The target is a DUF292-domain-containing protein from Agaricomycotina.

Target sequence: MIPWNAAKAKYTDRLSVQRLKTLQQKKEAQAKAARREIATLLERGKEETSRIKVEALINEDIYTELLELLELYCELLLARFGLLDQNTREPDPGISESVYSIIHAAPRTEIKELHVLREILMHKYGRDFALAAIENRDNCVSERTVRKLVTHPPSSELVDAYLVEIAKGYGISWTLGKTSDGDSPVVNTPTEGLNDNVDTVQSTAEKEVQGNQDMPNPSASNSVGAGSPRTAKVDDLEALMKRFNALKQR

Starting minibinder sequence: SLEEELEEAISIRAGAFELMTEFHYPVINGEFDSVGVTEEEKEEFGSDLVDMYDYAEKRIEELSEELQ

Backbone model:
Amino acid sequence: MIPWNAAKAKYTDRLSVQRLKTLQQKKEAQAKAARREIATLLERGKEETSRIKVEALINEDIYTELLELLELYCELLLARFGLLDQNTREPDPGISESVYSIIHAAPRTEIKELHVLREILMHKYGRDFALAAIENRDNCVSERTVRKLVTHPPSSELVDAYLVEIAKGYGISWTLGKTSDGDSPVVNTPTEGLNDNVDTVQSTAEKEVQGNQDMPNPSASNSVGAGSPRTAKVDDLEALMKRFNALKQR
Amino acid sequence: SLEEELEEAISIRAGAFELMTEFHYPVINGEFDSVGVTEEEKEEFGSDLVDMYDYAEKRIEELSEELQ
């Protein structure tokens, strides 16, 4: 049995948040490039190729939505870390959705820090709890999370909706169903298939956070308070850096 | 000044986070184990690192409120 290490849980959670943000940014950039490629294919009349690429794009957008949700859960654990740090057999209701969802969904990601966090949570609450979360017993995992894990192909209605929005966004003269030789009478309305995926793209764009991207550059060296060139905490950080380097040089 | 203290706290948070990033991988990869760093030493360092980050984050919150 691995004893609870609150510090390791906390720094692993913070690293997981950063990794989730970085991966979301990468996936969003890739999605933009894919939309542009699909637009070019539509402009050249390559509709069948475009549909195949849209299916892949939809799946990547769903994965990006999962990453966004997992980041939210990791942030909730940090914000409510006192609840996580309690010596209880089950997570407090204020964090339980986060704990269940991370244990259940983290294996779908390539983020090593999130897998470590998952193991920490599983060891904290024990084998029976962990198995219940893994198996989604009694629907203990949030439906929001479970929906992002669905693996069947996107509907043709959703693919059509993506193509329409891409064509509209790039000003491409393309009409749904025209190349299907007049089977257009059967074209159902695609309106139901758009809501979750389109909104997720916008939400992802708004979550770009630069909290630790600030360049703490030139102000530190001037007009320092006269009584002290640095606070004791700055000196403590330098001491930590020296300890780290000493550990590395063993 | 309050602005100077805020800038310093932000710098400390960034330094602590960078150290977390550099510390995490040798822990996972077993590199510290291969050179004889004990579990106790890793736990002590990790705890001090988290405490530094948490201190800086709290200071940033306090100073940001005072500067409003």

All structures and binding effects described here are computed predictions, and none has been measured experimentally.

## Variant 1

Changing binder Tyr25 to Phe, Ile28 to Met, Asp48 to Glu and Tyr55 to Arg is predicted to impair binding severely. The model cannot place the variant reliably, so only the original contacts offer clues. Tyr25 hydrogen-bonds to target Glu113, which Phe, lacking a hydroxyl, cannot do. Ile28, Asp48 and Tyr55 meet target Val116, Arg243 and Lys233, respectively, and no single change can be blamed. The starting sequence remains the working design, the baseline for comparison.

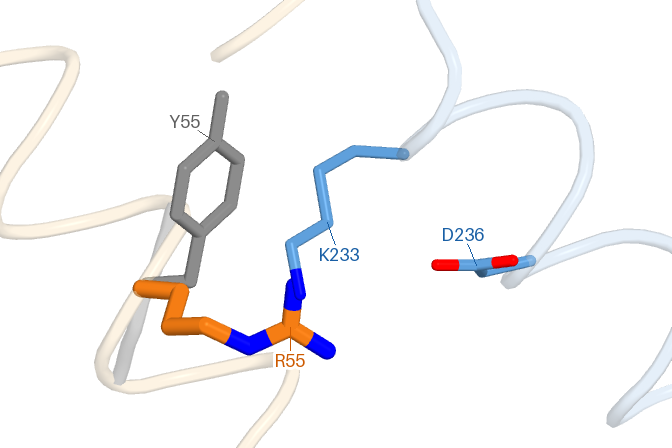
Tyr55 to Arg, overlaid on the earlier pose near target Lys233 and Asp236, with the old side chain gray, the new one orange and target residues blue. The close-ups each come from a single predicted structure, whose polar contacts are dashed; only those that persist from model to model count as bonds in the text.

## Variant 2

With Glu7 to Gln and Tyr53 to Met, the binder scores about level with the working design. Position 7 makes no lasting contact in either form. Met53 lies against target Arg14 as Tyr did, suggesting that this contact needs no aromatic ring, and binder Met20 additionally reaches target Leu15. Neither change is kept.

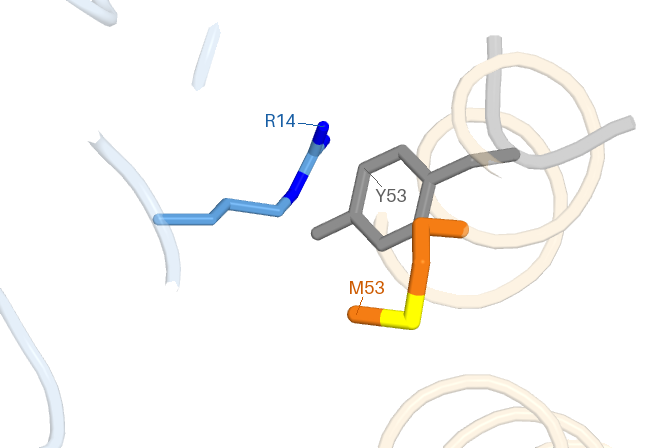
Tyr53 to Met beside target Arg14.

## Variant 3

This variant combines Glu7 to Lys, Phe23 to Glu, Glu43 to Lys and Tyr55 to Thr, and comes out far behind in the prediction. Its position on the target is uncertain. Binder Phe23 normally rests against target Tyr11 and Phe244, and a carboxylate among those rings is a plausible cause. Contacts from Glu43 to target Asn5 and from Tyr55 to target Lys233 may also suffer.

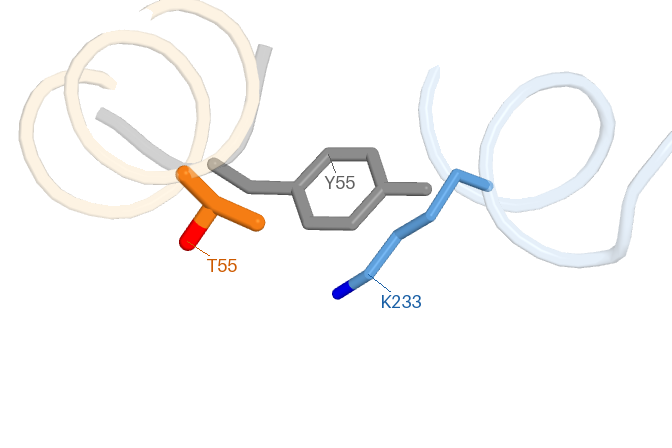
Tyr55 to Thr, overlaid on the earlier pose near target Lys233.

## Variant 4

Together, His24 to Phe and Tyr55 to Arg make the binder much less likely to bind, by the model. No dependable arrangement emerges. Binder His24 sits between target Leu15 and Glu113, a mixed environment that may suit a polar ring better than a wholly nonpolar one. The effect of replacing Tyr55 cannot be separated here.

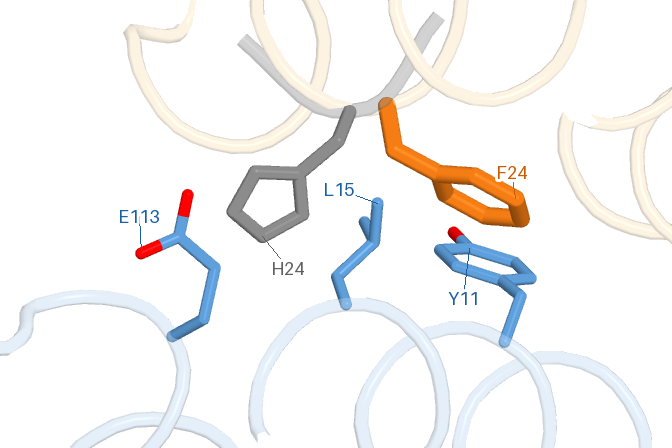
His24 to Phe, overlaid on the earlier pose near target Tyr11, Leu15 and Glu113.

## Variant 5

Glu4 to Asn, Ile12 to Glu, Leu19 to Asp and His24 to Val are predicted to destabilize the complex greatly. The binder has no well-defined placement. Its Leu19 originally nestles against target Leu240, Met241 and Phe244, and its Ile12 against target Lys233 and Val234. Acids at these positions would be costly to strip of water, which could explain the loss, although His24 is also gone.

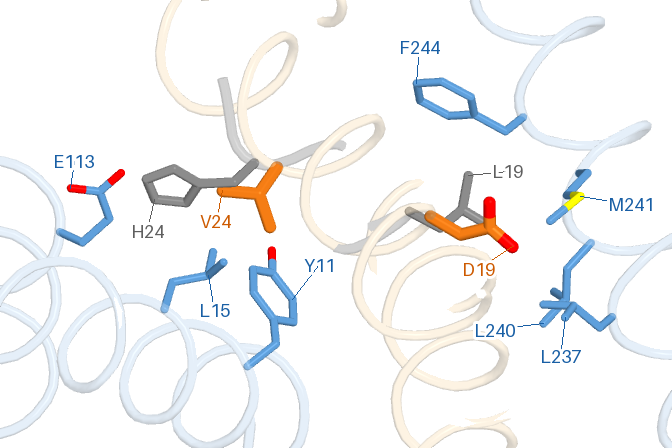
His24 to Val and Leu19 to Asp, overlaid on the earlier pose near target Leu15, Glu113, Leu240, Met241 and Phe244.

## Variant 6

The binder carrying Val37 to Ile and Phe45 to Gln scores far below the working design. Its docking is unresolved. Ile is a modest enlargement of the loop residue touching target Leu247 and Arg250. The likelier cause is polar Gln, which replaces a helix 3 ring spanning target Leu240, Arg243, Phe244 and Leu247.

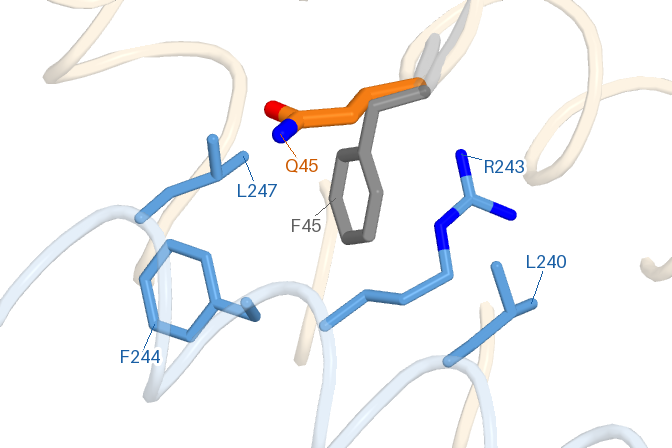
Phe45 to Gln, overlaid on the earlier pose near target Leu240, Arg243, Phe244 and Leu247.

## Variant 7

Glu4 to Gln, Glu7 to Leu, His24 to Val and Asp48 to Glu leave the binder far behind in the prediction. The model finds no convincing complex. Binder positions 4 and 7 have no persistent target partner, which points toward the other changes. Val24 cannot offer target Glu113 a polar group, while the longer Glu48 may misalign the salt bridge to target Arg243.

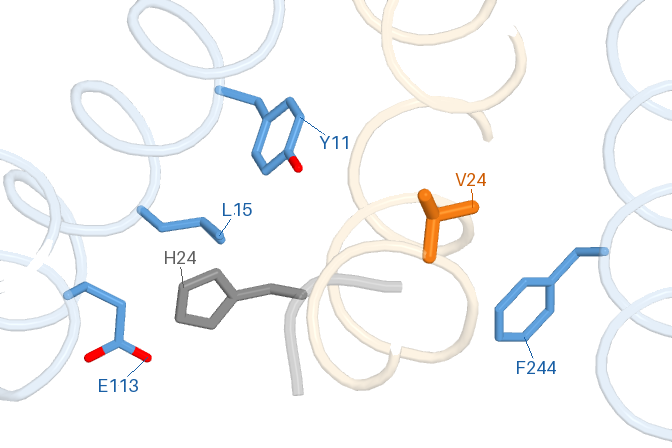
His24 to Val, overlaid on the earlier pose near target Tyr11, Leu15, Glu113 and Phe244.

## Variant 8

A large predicted loss of binding follows Glu8 to Trp, Glu22 to Pro, Glu43 to Gln and Phe45 to Asp. The binder docks differently, with Trp8 touching target Lys8 and hydrogen-bonding to Thr12, whereas Glu8 met target Thr231 and Val234. Binder positions 22, 43 and 45 lose their regular contacts. Proline may distort helix 1, and Asp is a poor match for the hydrophobic surface that Phe45 covered.

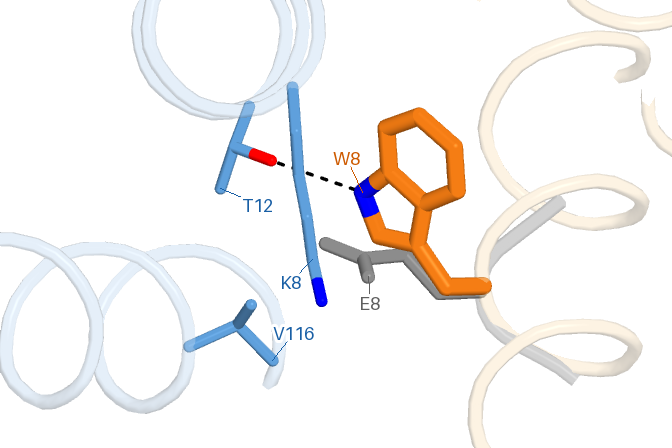
Glu8 to Trp near target Lys8, Thr12 and Val116, with the old binder overlaid on the new pose.

## Variant 9

Changing Glu8 to Gln and Phe32 to Trp is predicted to impair binding sharply. Gln8 hydrogen-bonds to target Arg230 instead of Thr231 and still touches Val234. Trp32 retains the contacts with target Phe244, Leu247 and Lys248, and binder His24 gains one with target Tyr11. These contacts do not explain so large a loss.

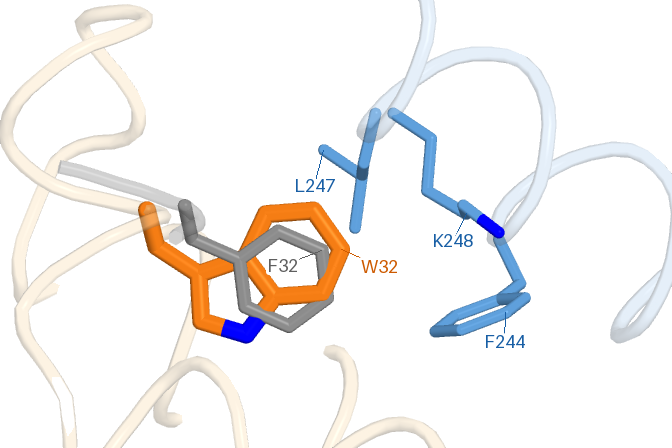
Phe32 to Trp beside target Phe244, Leu247 and Lys248.

## Variant 10

Glu22 to Lys, Ile28 to Val, Met52 to Phe and Lys58 to Ala together score above the working design. Binder Lys22 and Val28 preserve contacts with target Phe244 and Val116, respectively, and position 58 has no regular partner. Phe52 keeps Met's contacts with target Asp236 and Leu240 and adds Leu237, while binder Asp48 now also rests against its salt-bridge partner, target Arg243. The ring may fill this largely hydrophobic site better, though its contribution is not isolated. All four changes enter the working design.

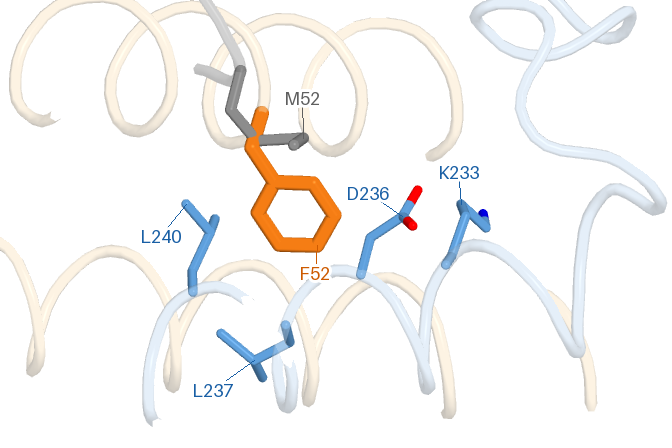
Met52 to Phe beside target Lys233, Asp236, Leu237 and Leu240.

## Variant 11

By the model, Phe23 to Tyr, Phe45 to Ser, Leu49 to Tyr and Glu57 to Asp make binding far less likely. The binder's orientation is undetermined. Ser45 would leave much of the patch around target Leu240, Phe244 and Leu247 uncovered, and Tyr23 would bring a hydroxyl toward target Tyr11 and Phe244. Binder Leu49 and Glu57 only graze target Leu240 and Arg14 in the working design, so they have less to lose.

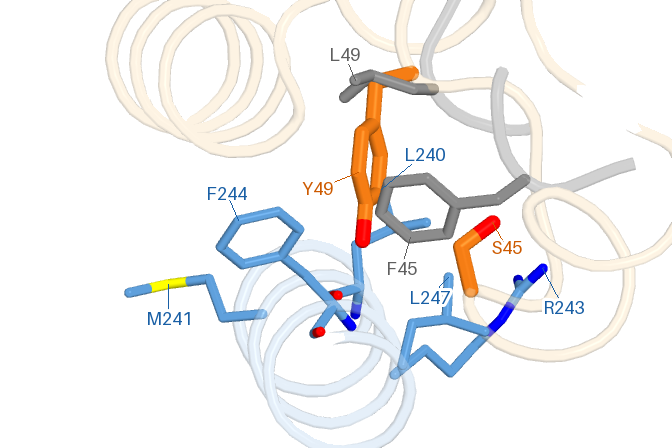
Phe45 to Ser and Leu49 to Tyr, overlaid on the earlier pose near target Leu240, Arg243, Phe244 and Leu247.

## Variant 12

The combination of Ile12 to Val, Phe32 to Leu, Phe45 to Leu and Glu57 to Asn scores far below the working design. No trustworthy binding mode appears. Binder positions 12, 32 and 45 stay hydrophobic but shrink, and the latter two lose rings that lay against target Phe244 and Leu247. This suggests that size and shape matter here as well as hydrophobicity. The changes are discarded.

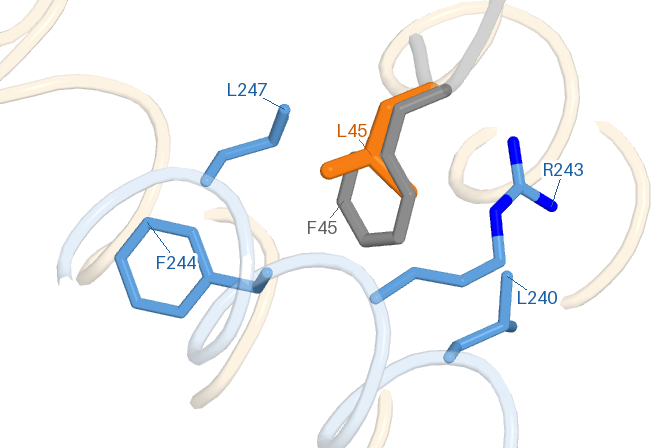
Phe45 to Leu, overlaid on the earlier pose near target Leu240, Arg243, Phe244 and Leu247.

## Variant 13

Ala9 to Ser, Phe17 to Val, His24 to Met and Glu43 to Ile are predicted to destabilize the complex markedly. The binder shifts to another orientation, in which Val17 lacks Phe's contacts with target Leu15 and Gln18. Met24 meets target Phe244 instead of Leu15, Glu113 and Val116, and Ile43 meets target Asp236 and Leu237 instead of Asn5. Losing two rings from helix 1 may remove what held the original alignment.

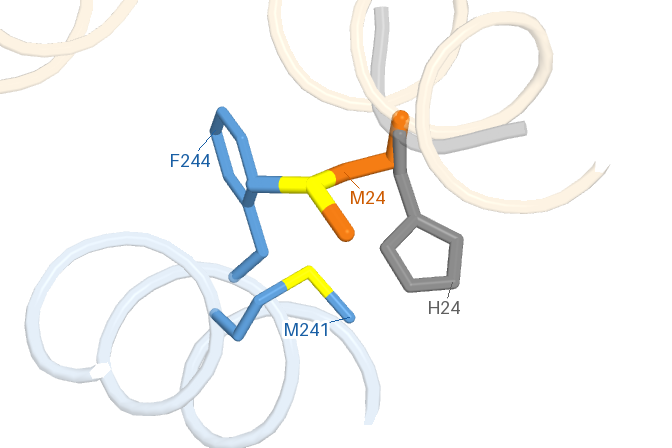
His24 to Met near target Met241 and Phe244, with the old binder overlaid on the new pose.

## Variant 14

With Thr21 to Lys and Tyr55 to Arg, the binder comes out ahead in the prediction. Lys21 lies along target Leu15, which Thr only brushed. Tyr55 has no regular contact in the working design, whereas Arg55 touches target Arg230 and hydrogen-bonds to its backbone. Both long side chains may help by extending the interface. Arg55 also appears in variants 1 and 4, so those losses probably reflect the accompanying changes or the earlier sequence background. Both changes are carried forward.

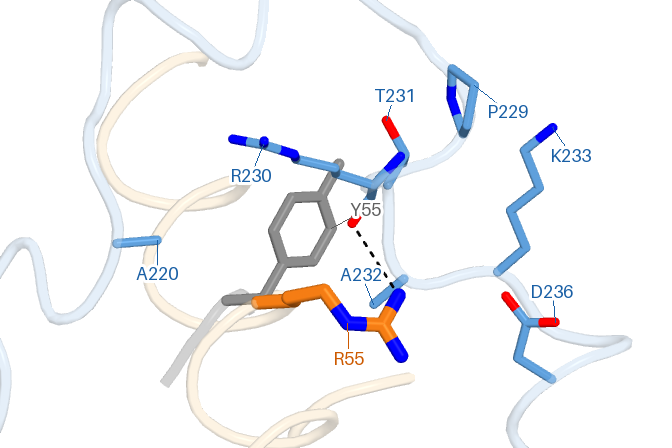
Tyr55 to Arg near target Pro229, Arg230, Lys233 and Asp236.

## Variant 15

His24 to Phe with Glu61 to Gln is predicted to impair binding heavily. The model cannot settle on a complex. Binder Glu61 has no lasting target contact, so the probable cause is the loss of His24 beside target Leu15, Glu113 and Val116. This agrees with variant 4, and the working design is unchanged.

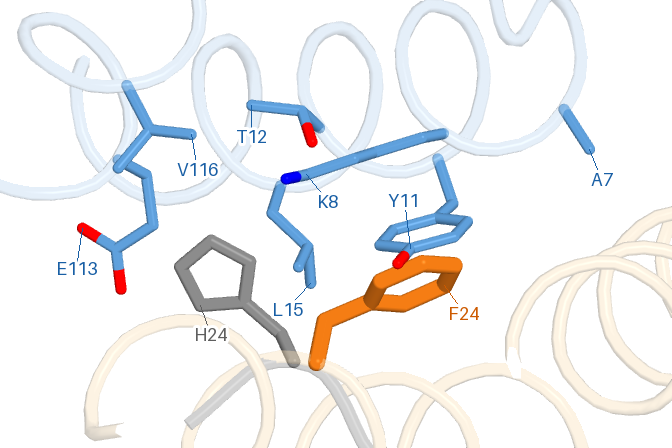
His24 to Phe, overlaid on the earlier pose near target Tyr11, Leu15, Glu113 and Val116.

## What the predictions favor

Variant 14 is the best design overall, scoring above the start with a confidently modelled interface. It carries Lys21, Lys22, Val28, Phe52, Arg55 and Ala58.

Final sequence: SLEEELEEAISIRAGAFELMKKFHYPVVNGEFDSVGVTEEEKEEFGSDLVDFYDRAEARIEELSEELQ

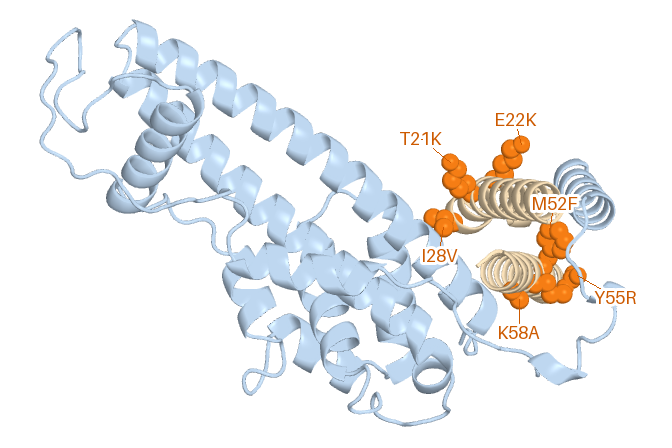
The final complex, with the target pale blue, the binder pale orange and side chains that differ from the start as orange spheres.

The predictions favor broad hydrophobic coverage of the target helix bearing Leu237, Leu240, Phe244 and Leu247, supplied by binder Leu19, Phe23, Phe32, Phe45 and Phe52. Binder Phe17, Met20 and Phe23 cover the target stretch from Tyr11 to Gln18, and Ile12 meets target Val234. Near target Glu113, the model favors side chains able to hydrogen-bond, namely binder His24 and Tyr25.

Around this core, binder acids pair with target bases: Glu41 with Arg250, Asp48 with Arg243, and Asp54 with Lys10 and Arg14. Long side chains at binder positions 21 and 55 add peripheral contacts, and position 53 accepts Tyr or Met.

Because changes are always made in groups, the preferences at individual positions remain inferences. Every variant replacing binder Glu8, Phe23, His24, Phe32 or Phe45 scores far lower, even when the replacement is similar. The predictions therefore favor keeping these residues and avoiding smaller or acidic side chains in the hydrophobic core.